# Edits to a nanobody against a Eubacteriales helix-turn-helix protein

A binder at this site must cover a helical face where small alanines and a leucine lie among lysine, arginine and aspartate side chains. The chemical problem is to bury the nonpolar patches while accommodating charges of both signs. The target is a helix-turn-helix protein from Eubacteriales, possibly a single domain of it, and the binder is a 122-residue nanobody. All structures here are computer models, and the binding effects are predicted from their interfaces, not measured.

Target sequence: MLGLKIKAYMDARGIKQTFLADKTNMGLTTINAILNGNRKIEANEYYDICKALDKPLDFFFQEEKQTHVR

Starting nanobody: QVQLAESGGGLVQAGGSLRLSCAASGRISRALAMGWFRQAPGKERDFVAGIDIIFDETYYADSVKGRFTITRDNYKNTLYLQMDSLKPEDTAVYYCKGIWLRESDGGAYDVWGQGTLVTVSS

Folding the sequences together gives this model.
């Protein structure tokens, strides 16, 4: 699920997977697999992705709080 | 697998308006994200506007901010792009994109429409 949140964030903002691959120095196929939920993201990979996106480490860990607030 | 079909493109004078539609064969309320992209001849496909469905947030490229509005109708399963104050630089084929979950394994897949041509004349 974490990779899917990152994918949705990127697609809604037009951030290309090639940009992320270049900034993290990870392979594009690895980036794609993480973001499509086809493999688990490792802690070092998550750290590098957040740095590339200029987001704090807790940014994608924040749950969808509006789902439980009515 | 969800399919997307764009419509509403055409020829319009600079300063004019167009509304693009993207009809989905599946429920857009179940998408992770949806958006519009455009490609001018000889150029790469560029982001125009997007909706993060998970957080219900919209985003725009700087070049269209204030002129274009992305909206959706979950009832009609249709994504819209209202384009106002059009410029010749907006001339491109406009593509709709969406991301859905595969039911088999919970992974994501991308869907693109076939595109609709928008030509803005001076």
């Amino acid at each position: 699920m974490l990779g899917l949140k990152i994918k949705a964030y990127m697609d809604a903002r037009g951030i290309k997977q090639t940009f992320l691959a270049d900034k993290t120095n990870m392979g594009l196929t690895t980036i794609n697999a993480i973001l499509n939920g086809n493999r688990k993201i490792e802690a070092n990979e998550y750290y590098d992705i957040c740095k590339a996106l200029d987001k704090p480490l807790d940014f994608f860990f924040q749950e969808e709080k509006q789902t439980h607030v009515r | 697998q969800v399919q997307l079909a764009e419509s509403g493109g055409g020829l319009v004078q600079a300063g004019g308006s167009l509304r693009l539609s993207c009809a989905a064969s599946g429920r857009i309320s179940r998408a992770l994200a949806m958006g519009w992209f455009r490609q001018a001849p000889g150029k790469e496909r560029d982001f125009v506007a997007g909706i993060d469905i998970i957080f219900d947030e919209t985003y725009y490229a700087d070049s269209v901010k204030g002129r274009f509005t992305i909206t959706r109708d979950n009832y009609k399963n249709t994504l819209y792009l209202q384009m106002d104050s059009l410029k010749p630089e907006d001339t491109a084929v406009y593509y709709c994109k969406g991301i859905w979950l595969r039911e088999s394994d919970g992974g994501a897949y991308d869907v693109w429409g076939q595109g609709t041509l928008v030509t803005v004349s001076s």

Numbering is sequential along each chain, with no antibody scheme applied. Edits always refer to the nanobody, and each variant is made from, and compared with, the best design so far.

1. D52W+F55L. In CDR2, D52 grazes target A8, Y9 and A12, while F55 rests on target E64. Predicted affinity falls sharply, and the model cannot place the variant reliably. Tryptophan may be too large so close to the helix, though the two edits are not separated.

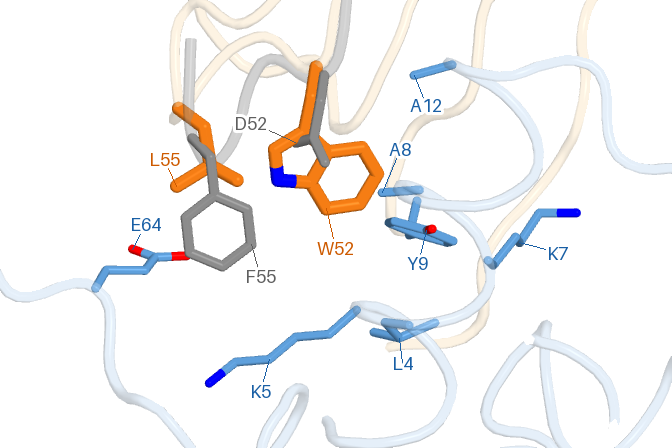
D52W+F55L laid onto the earlier pose near target A8, Y9, A12 and E64, with old side chains gray, new ones orange and target residues blue. Each close-up shows one of several predicted models, with close polar atoms joined by dashes; the text follows the consensus of the predictions, so the two can differ.

2. Y59L+I99L. Y59 in CDR2 lies against target A12 and R13, and I99 in CDR3 against target K7 and D11. The variant underperforms in silico. L59 keeps only R13, and L99 trades D11 for A8. Binder K97 ends up near the like charge of target K7, and binder R102 loses its hydrogen bond to target N38. A disturbed CDR3 may outweigh a new salt bridge from binder D52 to target R13.

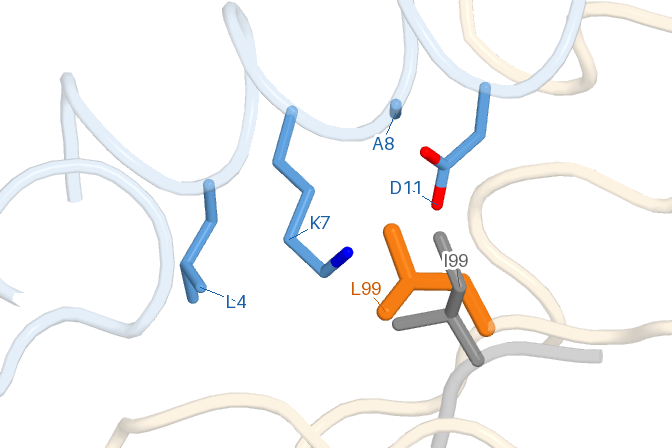
I99L beside target L4, K7, A8 and D11.

3. A33L+K97H+D105N. A33 in CDR1 sits on target A8. In CDR3, K97 forms a salt bridge with target D11, and D105 skims target N38. The predicted effect is strongly negative, with no dependable docking geometry. Leucine could crowd A8, and the shorter, mostly neutral histidine is a poor substitute for lysine in an ion pair.

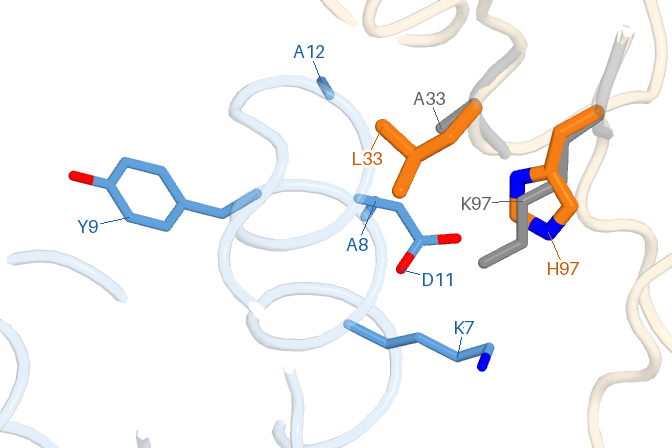
A33L+K97H overlaid on the earlier pose, with target K7, A8, D11 and A12.

4. Y59Q+A108F. Y59 covers target A12 and R13. A108 in CDR3 contacts target K7 and N36, sharing a backbone hydrogen bond with N36. The variant comes out far behind in the prediction, and its placement is uncertain. Either the lost ring at 59 or the added bulk at 108 could be responsible.

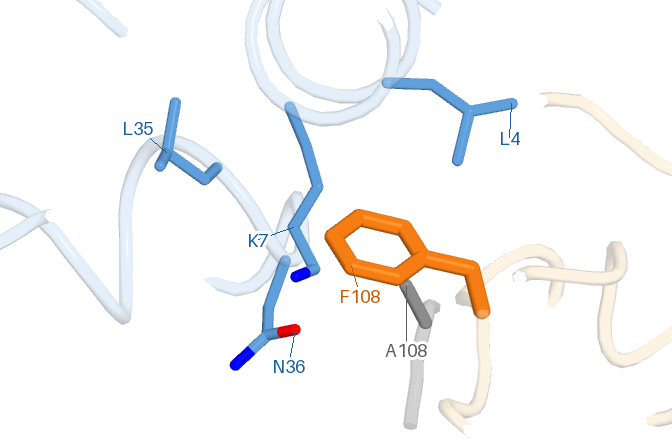
A108F among target L4, K7, L35 and N36.

5. Y59F. This edit removes only the hydroxyl from the ring lying on target A12 and R13. Predicted affinity is about unchanged, and the starting design remains the best so far. F59 retains R13 but not A12, and binder D52 pairs with R13. The hydroxyl appears dispensable here, or its loss is offset by nearby rearrangement.

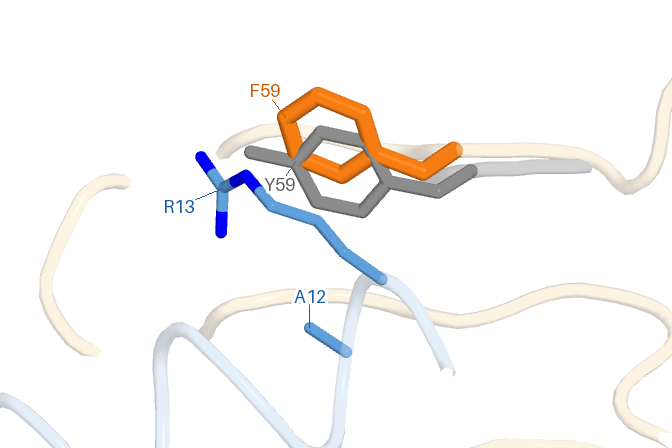
Y59F next to target A12 and R13.

6. Y59D. The same tyrosine on target A12 and R13 becomes a short, acidic residue. The variant outperforms the starting design in silico and is carried forward. D59 contacts R13, binder D52 forms a salt bridge with it, and binder I54 reaches target K5. The last two contacts also appear in variants 2 and 5, so they cannot alone explain the gain. Extra negative charge near the arginine may contribute.

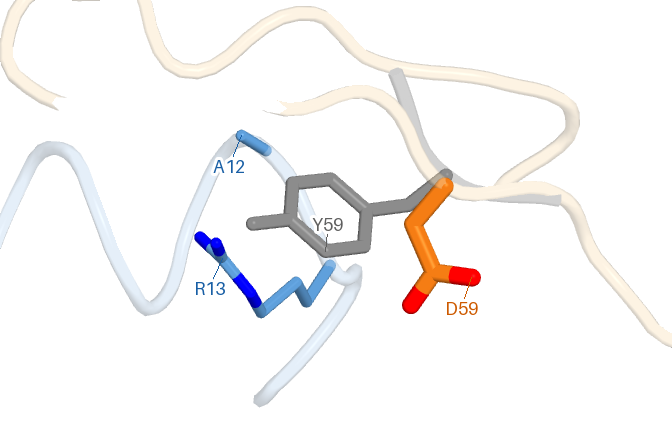
Y59D next to target A12 and R13.

7. F55I+G106L. F55 now leans on target F60, and G106 in CDR3 lies at the fringe of target L4. Predicted affinity rises, and both edits are kept. I55 meets target E64, and binder D52 shifts its packing from target R13 to A8, while L106 still only brushes L4. The smaller residue at 55 may let CDR2 settle better, but neither edit is tested alone.

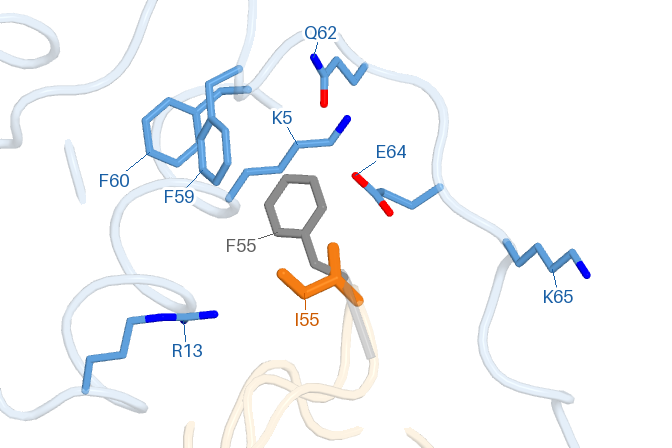
F55I with target K5, R13, F60, Q62, E64 and K65.

8. G50W. G50 in CDR2 has only marginal contact with target A12. The edit is predicted to diminish binding greatly, and no credible complex emerges. The space above A12 probably cannot hold an indole ring, so sparse contact need not mean spare room.

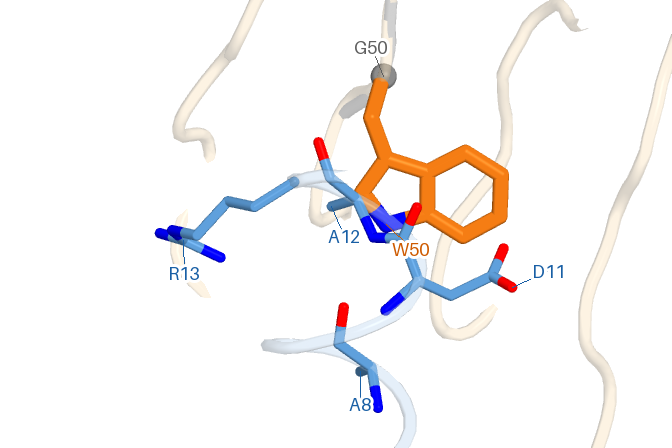
G50W superimposed on the earlier pose, facing target A8, D11, A12 and R13.

9. D56Q+E57K+D59Y. In CDR2, D56 has no persistent target partner, E57 forms a salt bridge with target R13, and D59 touches the same arginine. The combination is predicted to boost binding and becomes the best design so far. Q56 lies against target K65, and the restored Y59 spans target Y9, A12 and R13. K57 makes no lasting contact, and the salt bridges from binder positions 52 and 57 to R13 are both gone. Broader packing may compensate, though the credit cannot be divided among the edits. Any benefit of aspartate at 59 may depend on its neighbors.

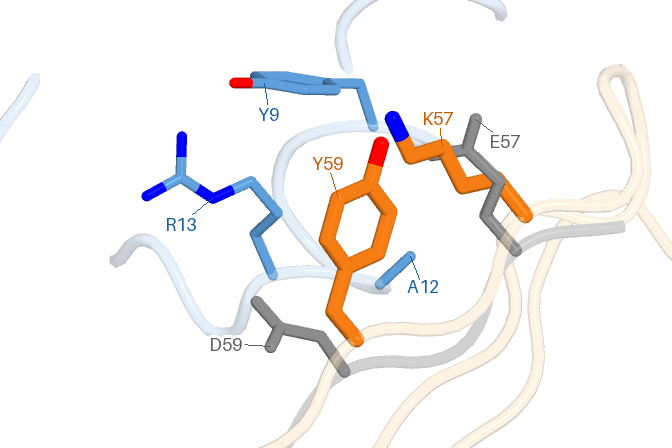
D59Y and E57K near target Y9, A12 and R13.

10. I51F+Y59Q+L106V. I51 in CDR2 and L106 in CDR3 lightly touch target A12 and L4, respectively, while Y59 covers target Y9, A12 and R13. The variant underperforms by a wide margin in silico. Q59 holds only R13, F51 gains nothing, and V106 grazes target M1 and G37. Lost ring packing is a plausible cause, although the larger residue at 51 could also distort CDR2.

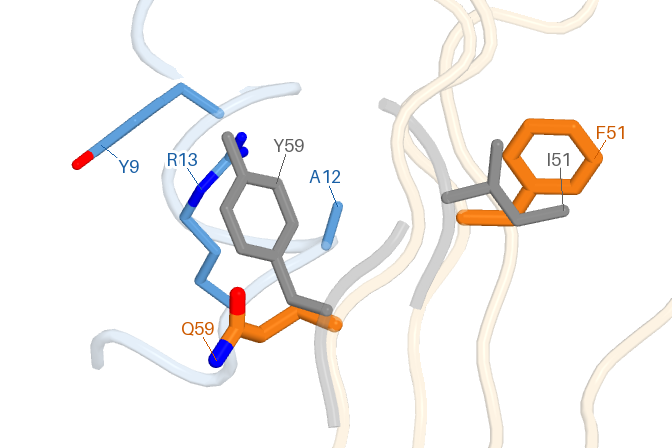
Y59Q and I51F by target Y9, A12 and R13.

11. L32F+R102K+A108Y. L32 in CDR1 rests on target L4, and R102 in CDR3 hydrogen-bonds to target N38. A108 touches target K7 and bonds to the backbone of target N36. The predicted effect is negative. F32 stays on L4, but K102 has no stable partner. Y108 contacts target M1, L4, K7, L35 and N36 and hydrogen-bonds to the backbone of L4, L35 and G37. These additions may not repay the loss of the original bonds to N36 and N38.

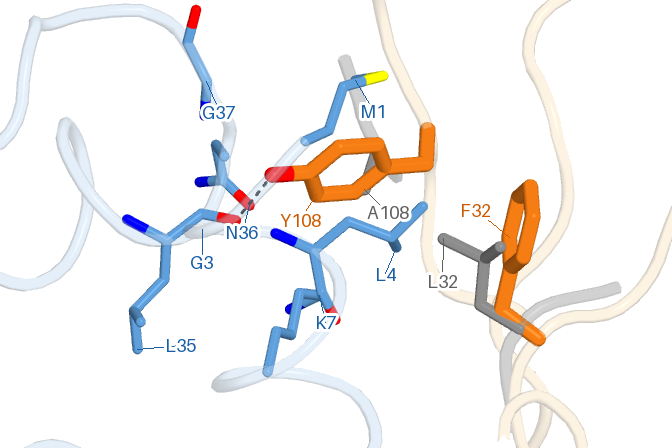
A108Y and L32F around target M1, L4, K7, L35, N36 and G37.

12. D110F. D110 in CDR3 forms a salt bridge with target K7, while sitting near the like charge of target D11. Predicted affinity falls steeply, and the model finds no convincing arrangement. Pairing with K7 seems to matter more than relieving repulsion from D11, although the ring's bulk may also hurt.

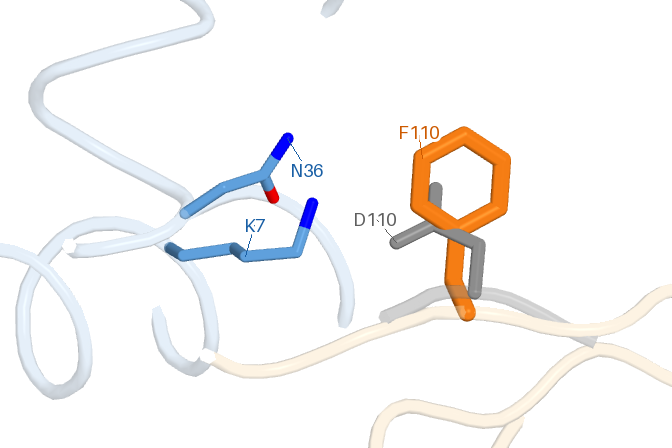
D110F placed on the earlier pose beside target K7 and N36.

13. I51F+D110W. I51 skims target A12, and D110 is the ionic partner of target K7. This variant comes out far behind in the prediction, without a trustworthy pose. As in variant 12, an aromatic residue replaces the carboxylate, which may suffice to explain the result regardless of I51F.

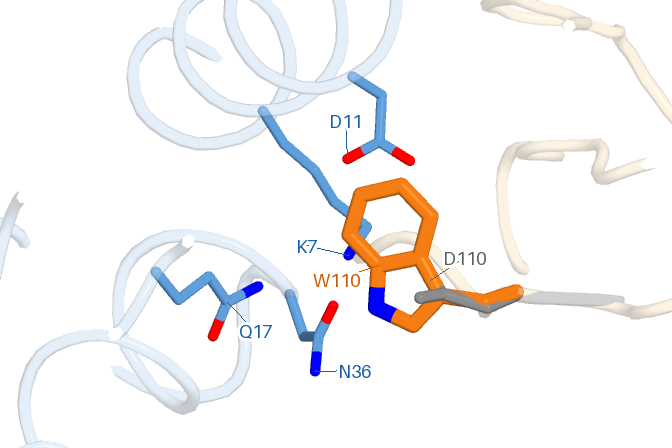
D110W overlaid on the earlier pose near target K7, D11, Q17 and N36.

14. I99V. I99 lies across target K7 and D11, and the edit shortens it by one carbon. The predicted effect is essentially neutral, so isoleucine stays. V99 preserves both contacts, suggesting that the β-branched portion common to both residues does most of the packing.

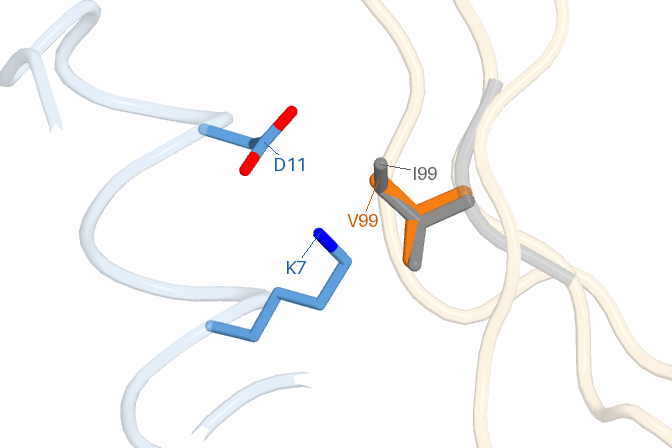
I99V against target K7 and D11.

15. G50I+I54R+I55L. In CDR2, G50 is just within reach of target A12, and I55 now only grazes target Q62 and K65. I54 rests on target K5 and A8 and shares a backbone hydrogen bond with K65. The edits are predicted to diminish binding severely, leaving the binding mode unresolved. Bulk at 50 is again suspect, and arginine at 54 would bring positive charge toward K5.

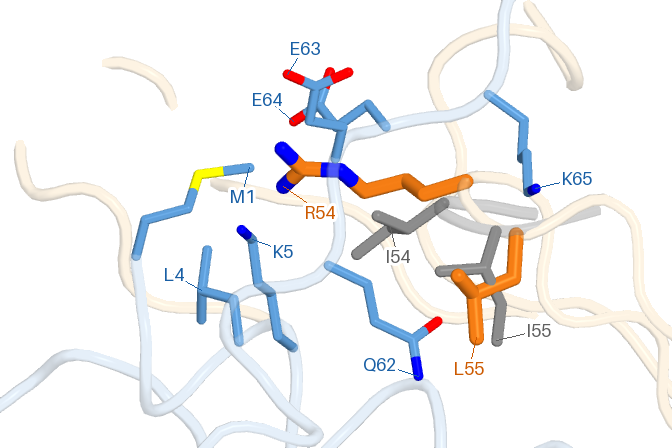
I54R+I55L laid onto the earlier pose, with target L4, K5, Q62, E64 and K65.

16. R30P+I54V. R30 in CDR1 now forms a salt bridge with target E64, while I54 engages target K5, A8 and the K65 backbone. The variant underperforms in silico. P30 has no consistent contact, and V54 loses the backbone bond and merely brushes K5, A8 and E64. Both losses could loosen this edge of the interface.

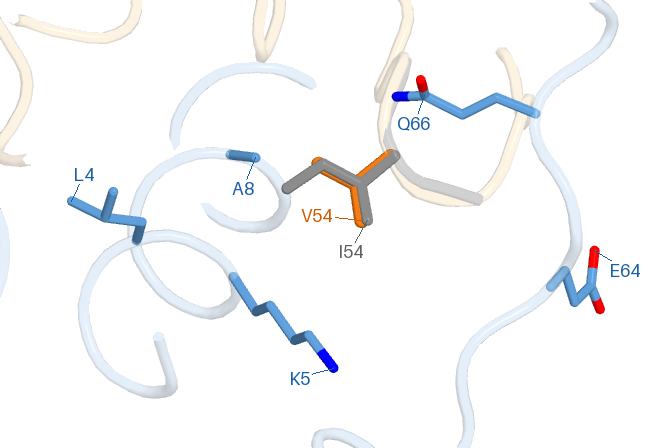
I54V near target L4, K5, A8 and E64.

17. I54T+I55Y+I99L. I54 contacts target K5, A8 and K65, I55 skims target Q62 and K65, and I99 covers target K7 and D11. Predicted affinity falls markedly. T54 keeps the K65 backbone bond but leaves K5 and A8 for target E64, and Y55 rests on Q62 and E64. As in variant 2, L99 moves from D11 to A8, binder K97 approaches target K7, and binder A108 loses K7. The recurrence suggests that leucine unsettles CDR3, probably compounding the lost packing at 54.

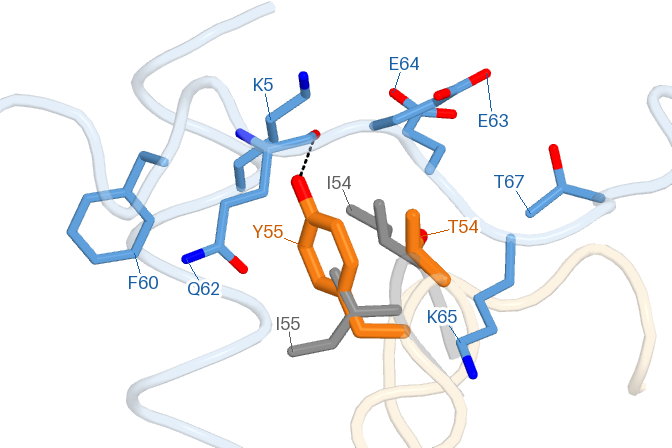
I54T+I55Y with target K5, Q62, E64 and K65.

The best design overall is variant 9, which carries F55I+D56Q+E57K+G106L relative to the start, with position 59 back at tyrosine. It comes out far ahead of the starting design in the prediction, and its interface is modelled with confidence.

Final nanobody: QVQLAESGGGLVQAGGSLRLSCAASGRISRALAMGWFRQAPGKERDFVAGIDIIIQKTYYADSVKGRFTITRDNYKNTLYLQMDSLKPEDTAVYYCKGIWLRESDLGAYDVWGQGTLVTVSS

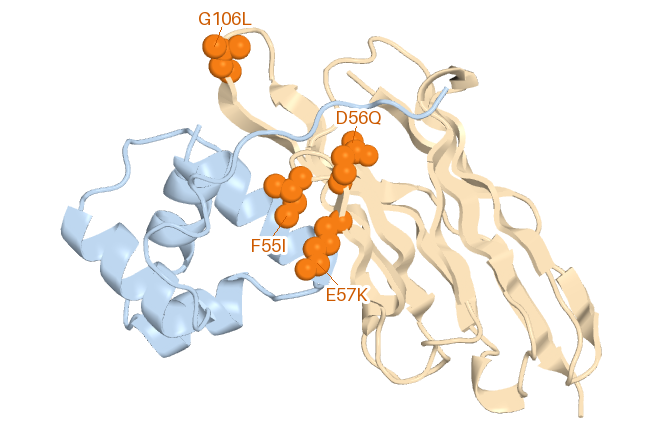
The final complex, with the target pale blue, the nanobody pale orange and side chains that differ from the start as orange spheres.

The predictions favor a binder that fits closely over the target helix from L4 to R13 and pairs the charges along it. The clearest support is for an acid at binder 110 opposite target K7 and a glycine at binder 50 over target A12. The final model also pairs binder K97, R30 and framework E44 with target D11, E64 and K16, respectively, and binder R102 hydrogen-bonds to target N38. Nonpolar contact comes from binder L32 on target L4, A33 on A8 and framework F47 on A12 to G14.

The preferred side chains are isoleucine or valine at binder 99, isoleucine at 54 against target K5 and A8, and alanine at 108, whose backbone bonds to target N36. Position 59 accepts an aromatic ring or, in one setting, aspartate beside target R13. Isoleucine at 55, glutamine at 56, lysine at 57 and leucine at 106 are supported only in combination.

The predictions disfavor bulk at 50 and aromatic residues at 110. With less certainty, because these edits always came with others, they also disfavor large residues at 33, 51, 52 and 108, glutamine at 59, leucine at 99, replacement of I54 and loss of the polar contacts made by R30, K97 and R102.